# Fitting a helical minibinder to phosphopantetheine adenylyltransferase

A protein surface that mixes hydrophobic and charged groups poses a double problem: a binder must cover the former without leaving the latter buried and unpaired. The site considered here, on phosphopantetheine adenylyltransferase from *Finegoldia magna*, was such a surface, formed by a helix and neighbouring loops. All structures and binding outcomes were computed, not measured.

Target sequence: MNKTKVLYPGSFDPITNGHMDIIERSAKIFEEVNVAVVKNIQKKSTFTLEQRVEMIEKACKHLSNVKIHQFEGLTVDFAKQIGCSTIIRGLRAVSDFESEMQMSLANKKLNDELETLFLVADGKYAFLSSSIVREIASYGADISELVPENIVEDIKQRFNDK

Starting binder, 79 residues: DEAKELAELLLKFFKFVIKNPDIFDELSDEFVELYQAIQELDKEKAADALEKIVKVLSQKDKEEKKEIIKEMLESIKKQ

Folding the sequences together gives this model.
Amino acid sequence: MNKTKVLYPGSFDPITNGHMDIIERSAKIFEEVNVAVVKNIQKKSTFTLEQRVEMIEKACKHLSNVKIHQFEGLTVDFAKQIGCSTIIRGLRAVSDFESEMQMSLANKKLNDELETLFLVADGKYAFLSSSIVREIASYGADISELVPENIVEDIKQRFNDK
Amino acid sequence: DEAKELAELLLKFFKFVIKNPDIFDELSDEFVELYQAIQELDKEKAADALEKIVKVLSQKDKEEKKEIIKEMLESIKKQ
């Protein structure tokens, strides 16, 4: 496994400036950052898989060592498939650390060569989540400081129909 | 329309934290308390947290930041 390649998995529904902070910080540390949208057929997302991937591609176009993927199934299997030995997770001030720890331990059990690295969210994004962005956007409020500038309209458009 | 007022308060909260990470770092417990109170729609608890933040900002002579927090406090009290 390549120790300079990392996997950053998530729903990204949508990607936020909190996610971008983690991606940009990881891109400075690691040779390659693989941002991977989880295809969860049992959970209804606000944005389609295609929309989420497209928004991440727009948000990350300035980063030459970031690759965007989508996958279905276990994160550990996808990490092995693309040769990543490290999963990156962000921790926010209101994160459920116990849940993240349990997932981390489960992943390690399934693949003992896989490590999970936690990056603590920058204080300015400590409470920011996709669900809060969706909530604020649903009322037509200004999300321009919460998400990358070039996807603001993509997000607004989802709620203009409803 | 309490849901819209909550969204606007959350936006003010996020904008303040984003623009003032040093103040958040110093007062992180108070901001966590405020966030939880906003999510619970507990105006009294939110007012308590905001008053603690105002007190610290007054002591550190951060008048502009203090006024922003006072505006949040006023919006909670107006209904």

The binder's first helix lay along target residues Tyr139, Ile136 and Ile132, with salt bridges to Asp142 and Glu145. Side chains from its first and second helices surrounded the target's Phe127. Each design was made from, and compared with, the best so far, called the parent.

## Phe13→Leu/Lys15→Phe/Tyr35→Val

The design carrying Phe13→Leu/Lys15→Phe/Tyr35→Val ranked worse and could not be placed reliably on the target. In the parent, Phe13 (first helix) and Tyr35 (second helix) both touched the target's Phe127, and Tyr35 also reached Val94 and Ile132. Binder Lys15 paired with Asp142. Smaller side chains, the lost charge or both may have been responsible.

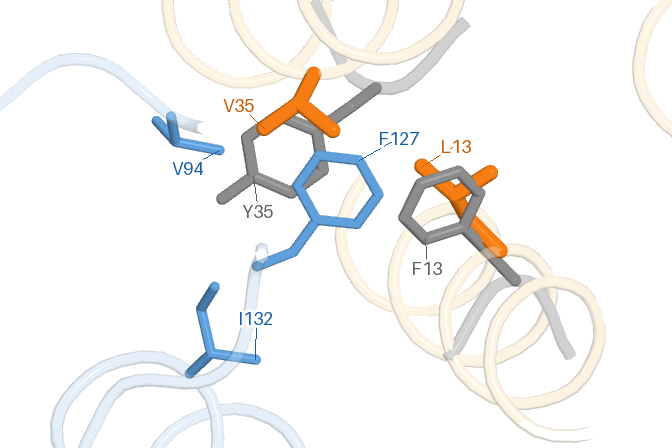
Tyr35→Val and Phe13→Leu near target Val94, Phe127 and Ile132, with old side chains gray, new ones orange and target residues blue. Each close-up shows one of several predicted models, with close polar atoms joined by dashes; a bond that most other predictions lack is treated as absent in the text.

## Val17→Trp/Phe24→Thr

With Val17→Trp/Phe24→Thr, predicted affinity was lower, and the binder's position was again uncertain. Val17, in the first helix, had rested against target Lys124, while Phe24, in the second, had covered Gly123, Ala126 and Phe127. Tryptophan may have crowded this loop, and threonine may have been too short to cover it.

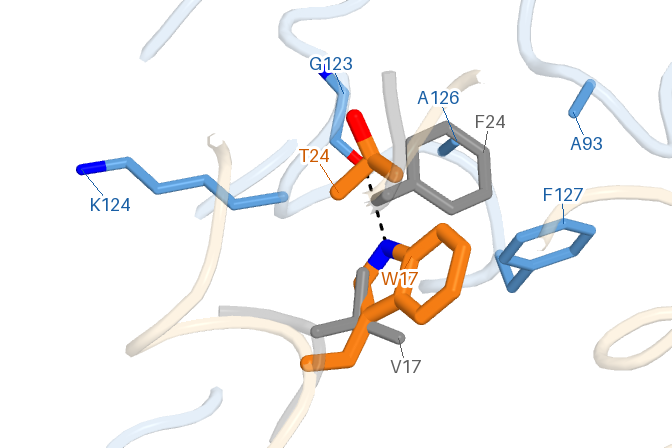
Val17→Trp and Phe24→Thr beside target Gly123, Lys124, Ala126 and Phe127.

## Leu11→Ala

Leu11→Ala raised computed binding greatly and gave a new parent. This first-helix leucine had only grazed target Ile136, Ala141, Asp142 and Leu146, whereas alanine settled against Ile136. Binder Leu10, Phe14 and Lys15 gained contacts with Ile136, Leu146 and Glu145, respectively, although some were lost elsewhere. The smaller side chain probably let the helix seat more snugly.

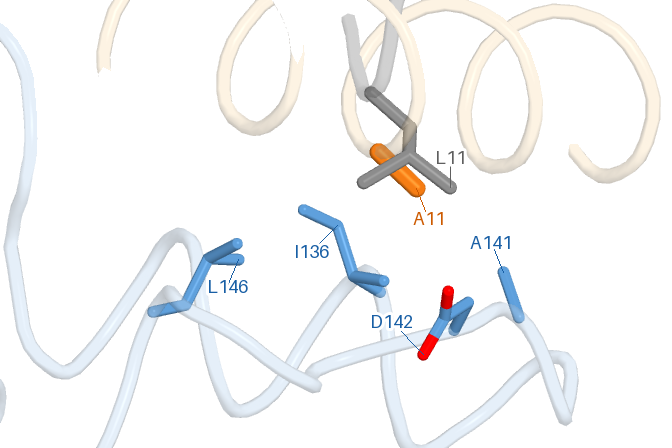
Leu11→Ala facing target Ile136, Ala141, Asp142 and Leu146.

## Phe14→Leu/Leu73→Ile

The modelled interface improved with Phe14→Leu/Leu73→Ile, and both mutations were carried forward. In the first helix, Leu14 kept the phenylalanine's contacts with target Phe127 and Leu146 but not those with Leu128 and Ile132. Binder Lys15 gained a hydrogen bond to Ser144. Residue 73, in the fourth helix, had no lasting target contact in either form, so a better fit at 14 was the likelier cause, though it was not isolated.

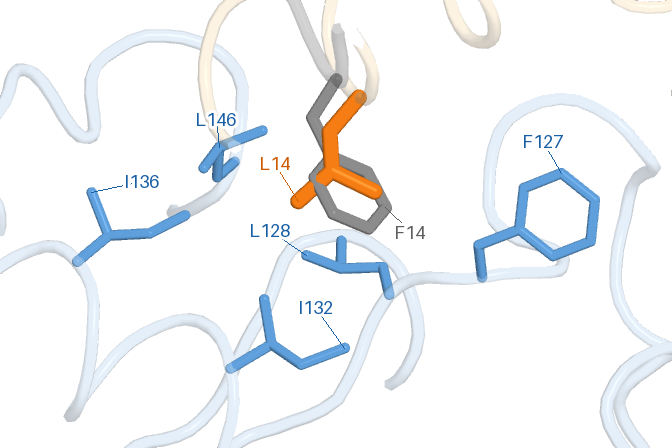
Phe14→Leu among target Phe127, Leu128, Ile132, Ile136 and Leu146.

## Ala7→Gly/Leu14→Gln

Ala7→Gly/Leu14→Gln ranked far worse, leaving no dependable model of the complex. Glycine removed the methyl group that had met target Tyr139, and it tends to destabilise helices. Glutamine put a polar amide where leucine had lain against Phe127 and Leu146. Either change could have undermined the first helix's fit.

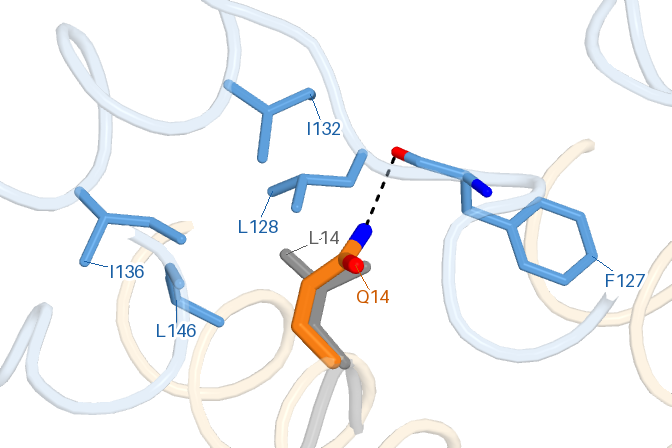
Leu14→Gln amid target Phe127, Leu128, Ile132, Ile136 and Leu146.

## Ala11→His/Phe31→Val/Tyr35→Phe

Computed binding fell steeply for Ala11→His/Phe31→Val/Tyr35→Phe. His11 extended beyond target Ile136 to Asp142, Ile143 and Leu146 and hydrogen-bonded to the loop backbone, but binder Lys15 lost its bonds to Asp142 and Ser144. In the second helix, Val31 and Phe35 touched Phe127 but no longer Ile132, and the tyrosine's hydrogen bond to Glu135 disappeared. As with leucine, bulk at 11 may have obstructed its neighbours, although the other mutations could also have contributed.

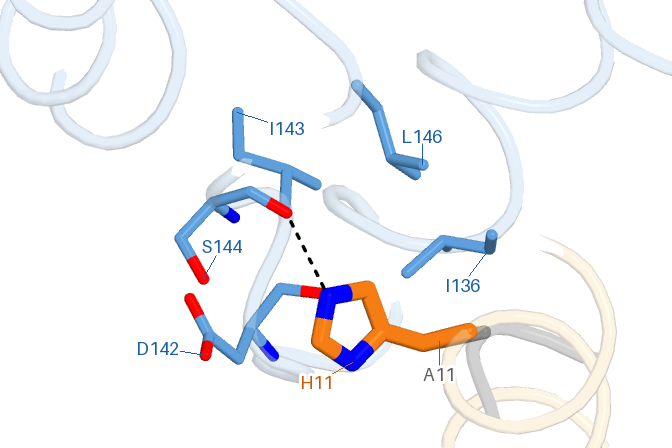
Ala11→His beside target Ile136, Asp142, Ile143, Ser144 and Leu146.

## Phe13→Leu

On its own, Phe13→Leu left predicted affinity essentially unchanged and was not retained. Leucine met target Phe127 as phenylalanine had, so an aromatic ring appeared unnecessary here. This suggested that the changes at 15 and 35 had mattered more in the first design, although its parent differed.

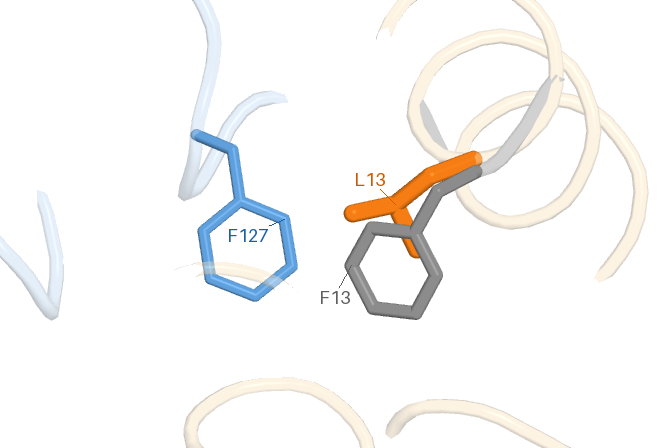
Phe13→Leu next to target Phe127.

## Leu10→Lys/Phe31→Leu

Leu10→Lys/Phe31→Leu ranked better and became the parent. In the first helix, Lys10 preserved the leucine's contacts with target Ile132 and Ile136 and added a salt bridge to Glu135. Lysine plausibly suited this boundary because its hydrocarbon stem can cover nonpolar groups while its tip reaches an acid. Leu31 kept Phe127 but gave up Ile132, which binder Leu14 regained along with Leu128. The two mutations' shares could not be separated.

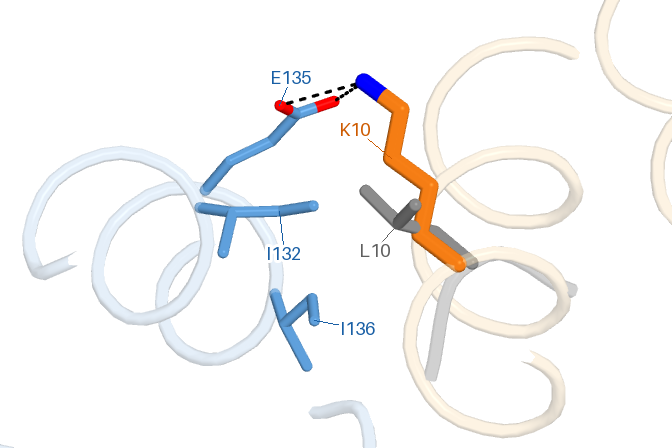
Leu10→Lys alongside target Ile132, Glu135 and Ile136.

## Phe24→Met/Glu64→Pro/Ser75→Ile

The modelled interface deteriorated with Phe24→Met/Glu64→Pro/Ser75→Ile. Met24 still reached target Gly123 and Phe127 but missed Ala126, perhaps because a flexible chain covers the loop less fully than a flat ring. Residues 64 and 75, in the fourth helix, made no persistent target contact before or after, though proline might have disturbed that helix.

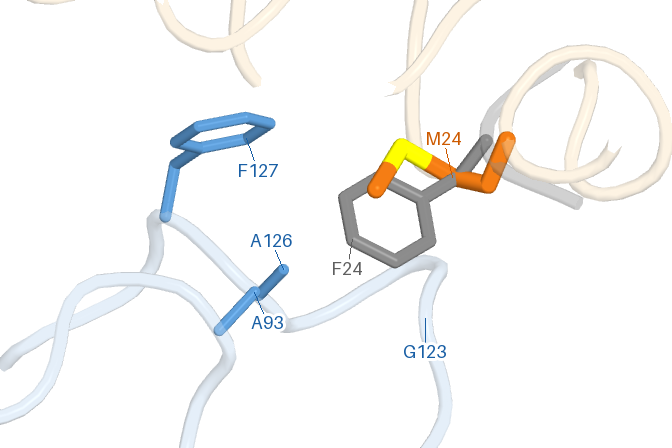
Phe24→Met near target Ala93, Gly123, Ala126 and Phe127.

## Lys4→Trp/Phe24→Thr

For Lys4→Trp/Phe24→Thr, predicted affinity was much lower. Near the start of the first helix, Trp4 simply took over the lysine's contact with target Tyr139. Thr24 lost hold of Gly123, Ala126 and Phe127 altogether, and binder Lys15 lost its hydrogen bond to Ser144. The uncovered loop was the more evident explanation, but tryptophan could not be excluded.

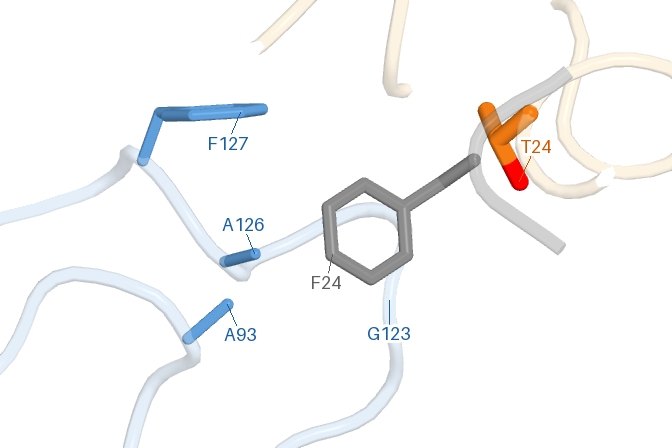
Phe24→Thr opposite target Ala93, Gly123, Ala126 and Phe127.

## Lys10→Val/Lys15→Gln

Lys10→Val/Lys15→Gln sent computed binding sharply down. Val10 retained only target Ile136, losing Ile132 and the salt bridge to Glu135. Gln15 hydrogen-bonded to Asp142 and to the backbone of Asp142 and Ser144, but could not replace the lysine's ion pair. Neutral hydrogen bonds apparently did not make up for removing both positive charges from this acidic region.

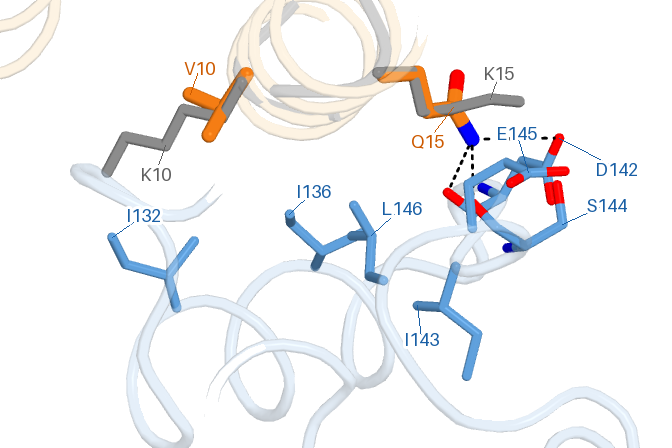
Lys15→Gln and Lys10→Val near target Ile132, Ile136, Asp142, Ser144 and Glu145.

## Val32→Trp/Tyr35→Thr

The Val32→Trp/Tyr35→Thr design ranked far worse. In the second helix, Val32 had fitted against target Ala93, Val94 and Phe127, whereas tryptophan merely brushed Ala93. Thr35 scarcely reached Phe127, which tyrosine had touched steadily. One side chain was probably too large for its space and the other too short.

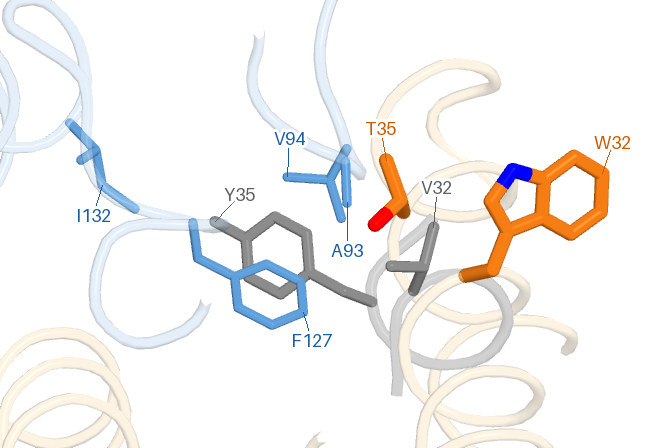
Val32→Trp and Tyr35→Thr by target Ala93, Val94, Phe127 and Ile132.

## Val17→Leu/Lys52→Arg/Ile53→Val

Predicted affinity was higher with Val17→Leu/Lys52→Arg/Ile53→Val, and all three mutations passed into the next parent. Residue 17 exchanged its contact with target Lys124 for one with Phe127. Leucine, longer than valine and less bulky than tryptophan, may have fitted well against that ring. The conservative third-helix changes at 52 and 53 involved no stable target contact, though indirect effects remained possible.

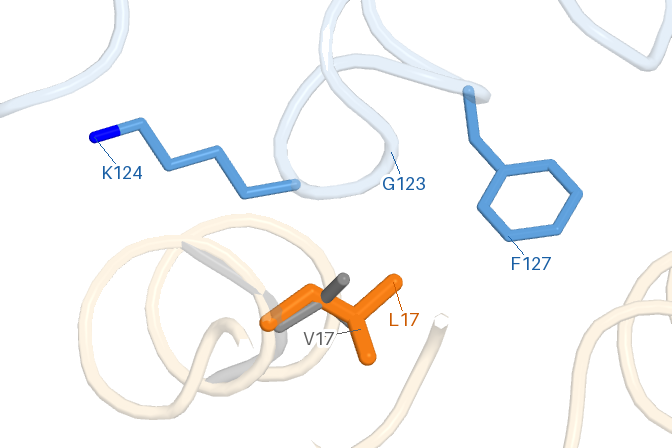
Val17→Leu near target Gly123, Lys124 and Phe127.

## Leu17→Glu/Phe24→Gln

With Leu17→Glu/Phe24→Gln, the modelled interface deteriorated severely. Glu17 still touched target Phe127, but brought a negative charge to a nonpolar surface. Gln24 kept only Gly123, whereas phenylalanine had also covered Ala93, Ala126 and Phe127. Polar groups appeared ill suited to this patch.

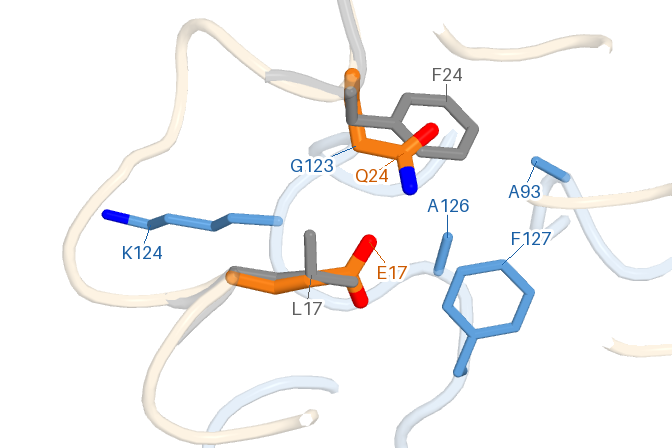
Phe24→Gln and Leu17→Glu around target Ala93, Gly123, Lys124, Ala126 and Phe127.

## Leu6→Asp

Computed binding went down with Leu6→Asp. This first-helix leucine had made only glancing contact with target Glu135, and aspartate formed no lasting one. So small a change in contacts did not explain the result. Repulsion from Glu135, or aspartate's poor helix propensity, might have contributed.

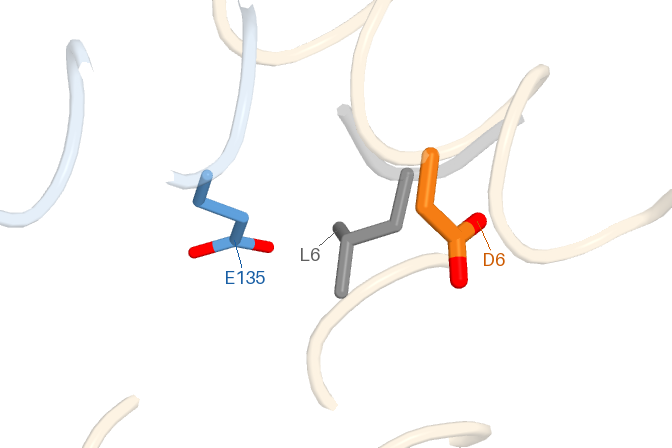
Leu6→Asp near target Glu135.

## What the target wanted from a binder

The best design carried Leu10→Lys/Leu11→Ala/Phe14→Leu/Val17→Leu/Phe31→Leu/Lys52→Arg/Ile53→Val/Leu73→Ile. It ranked far better than the starting binder, and its interface was predicted with confidence.

Final sequence: DEAKELAELKAKFLKFLIKNPDIFDELSDELVELYQAIQELDKEKAADALERVVKVLSQKDKEEKKEIIKEMIESIKKQ

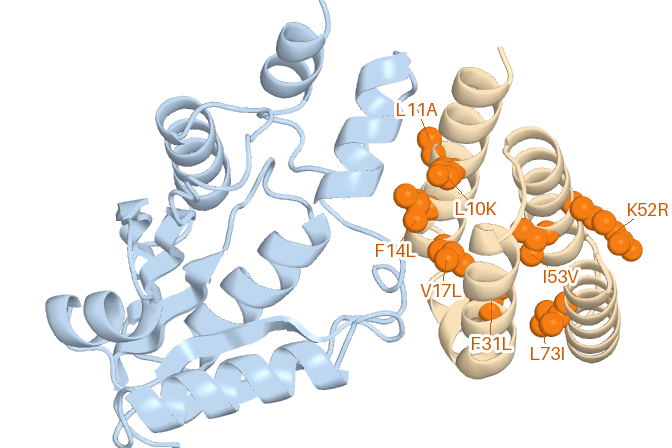
The final complex, with the target pale blue, the binder pale orange and side chains that differ from the start shown as orange spheres.

The predictions favoured a hydrophobic collar around the target's Phe127, formed by binder Phe13, Leu14, Leu17, Phe24, Leu31, Val32 and Tyr35. Leucine served equally well at 13. Every design that replaced Phe24 or Tyr35 ranked worse, although each also carried other mutations.

Along the first helix, the predictions favoured small residues where the binder lay close to the target: Ala11 against Ile136, the clearest single gain, and more tentatively Ala7 against Tyr139. They also favoured long, positively charged side chains beside the target's acids, with Lys10 at Glu135 and Lys15 at Asp142.

The features to avoid, on these predictions, were bulk at 11, tryptophan at 17 or 32, polar residues at 14, 17 or 24, loss of the lysines at 10 and 15, and aspartate at 6. Of these, only bulk at 11 and aspartate at 6 were tested in isolation.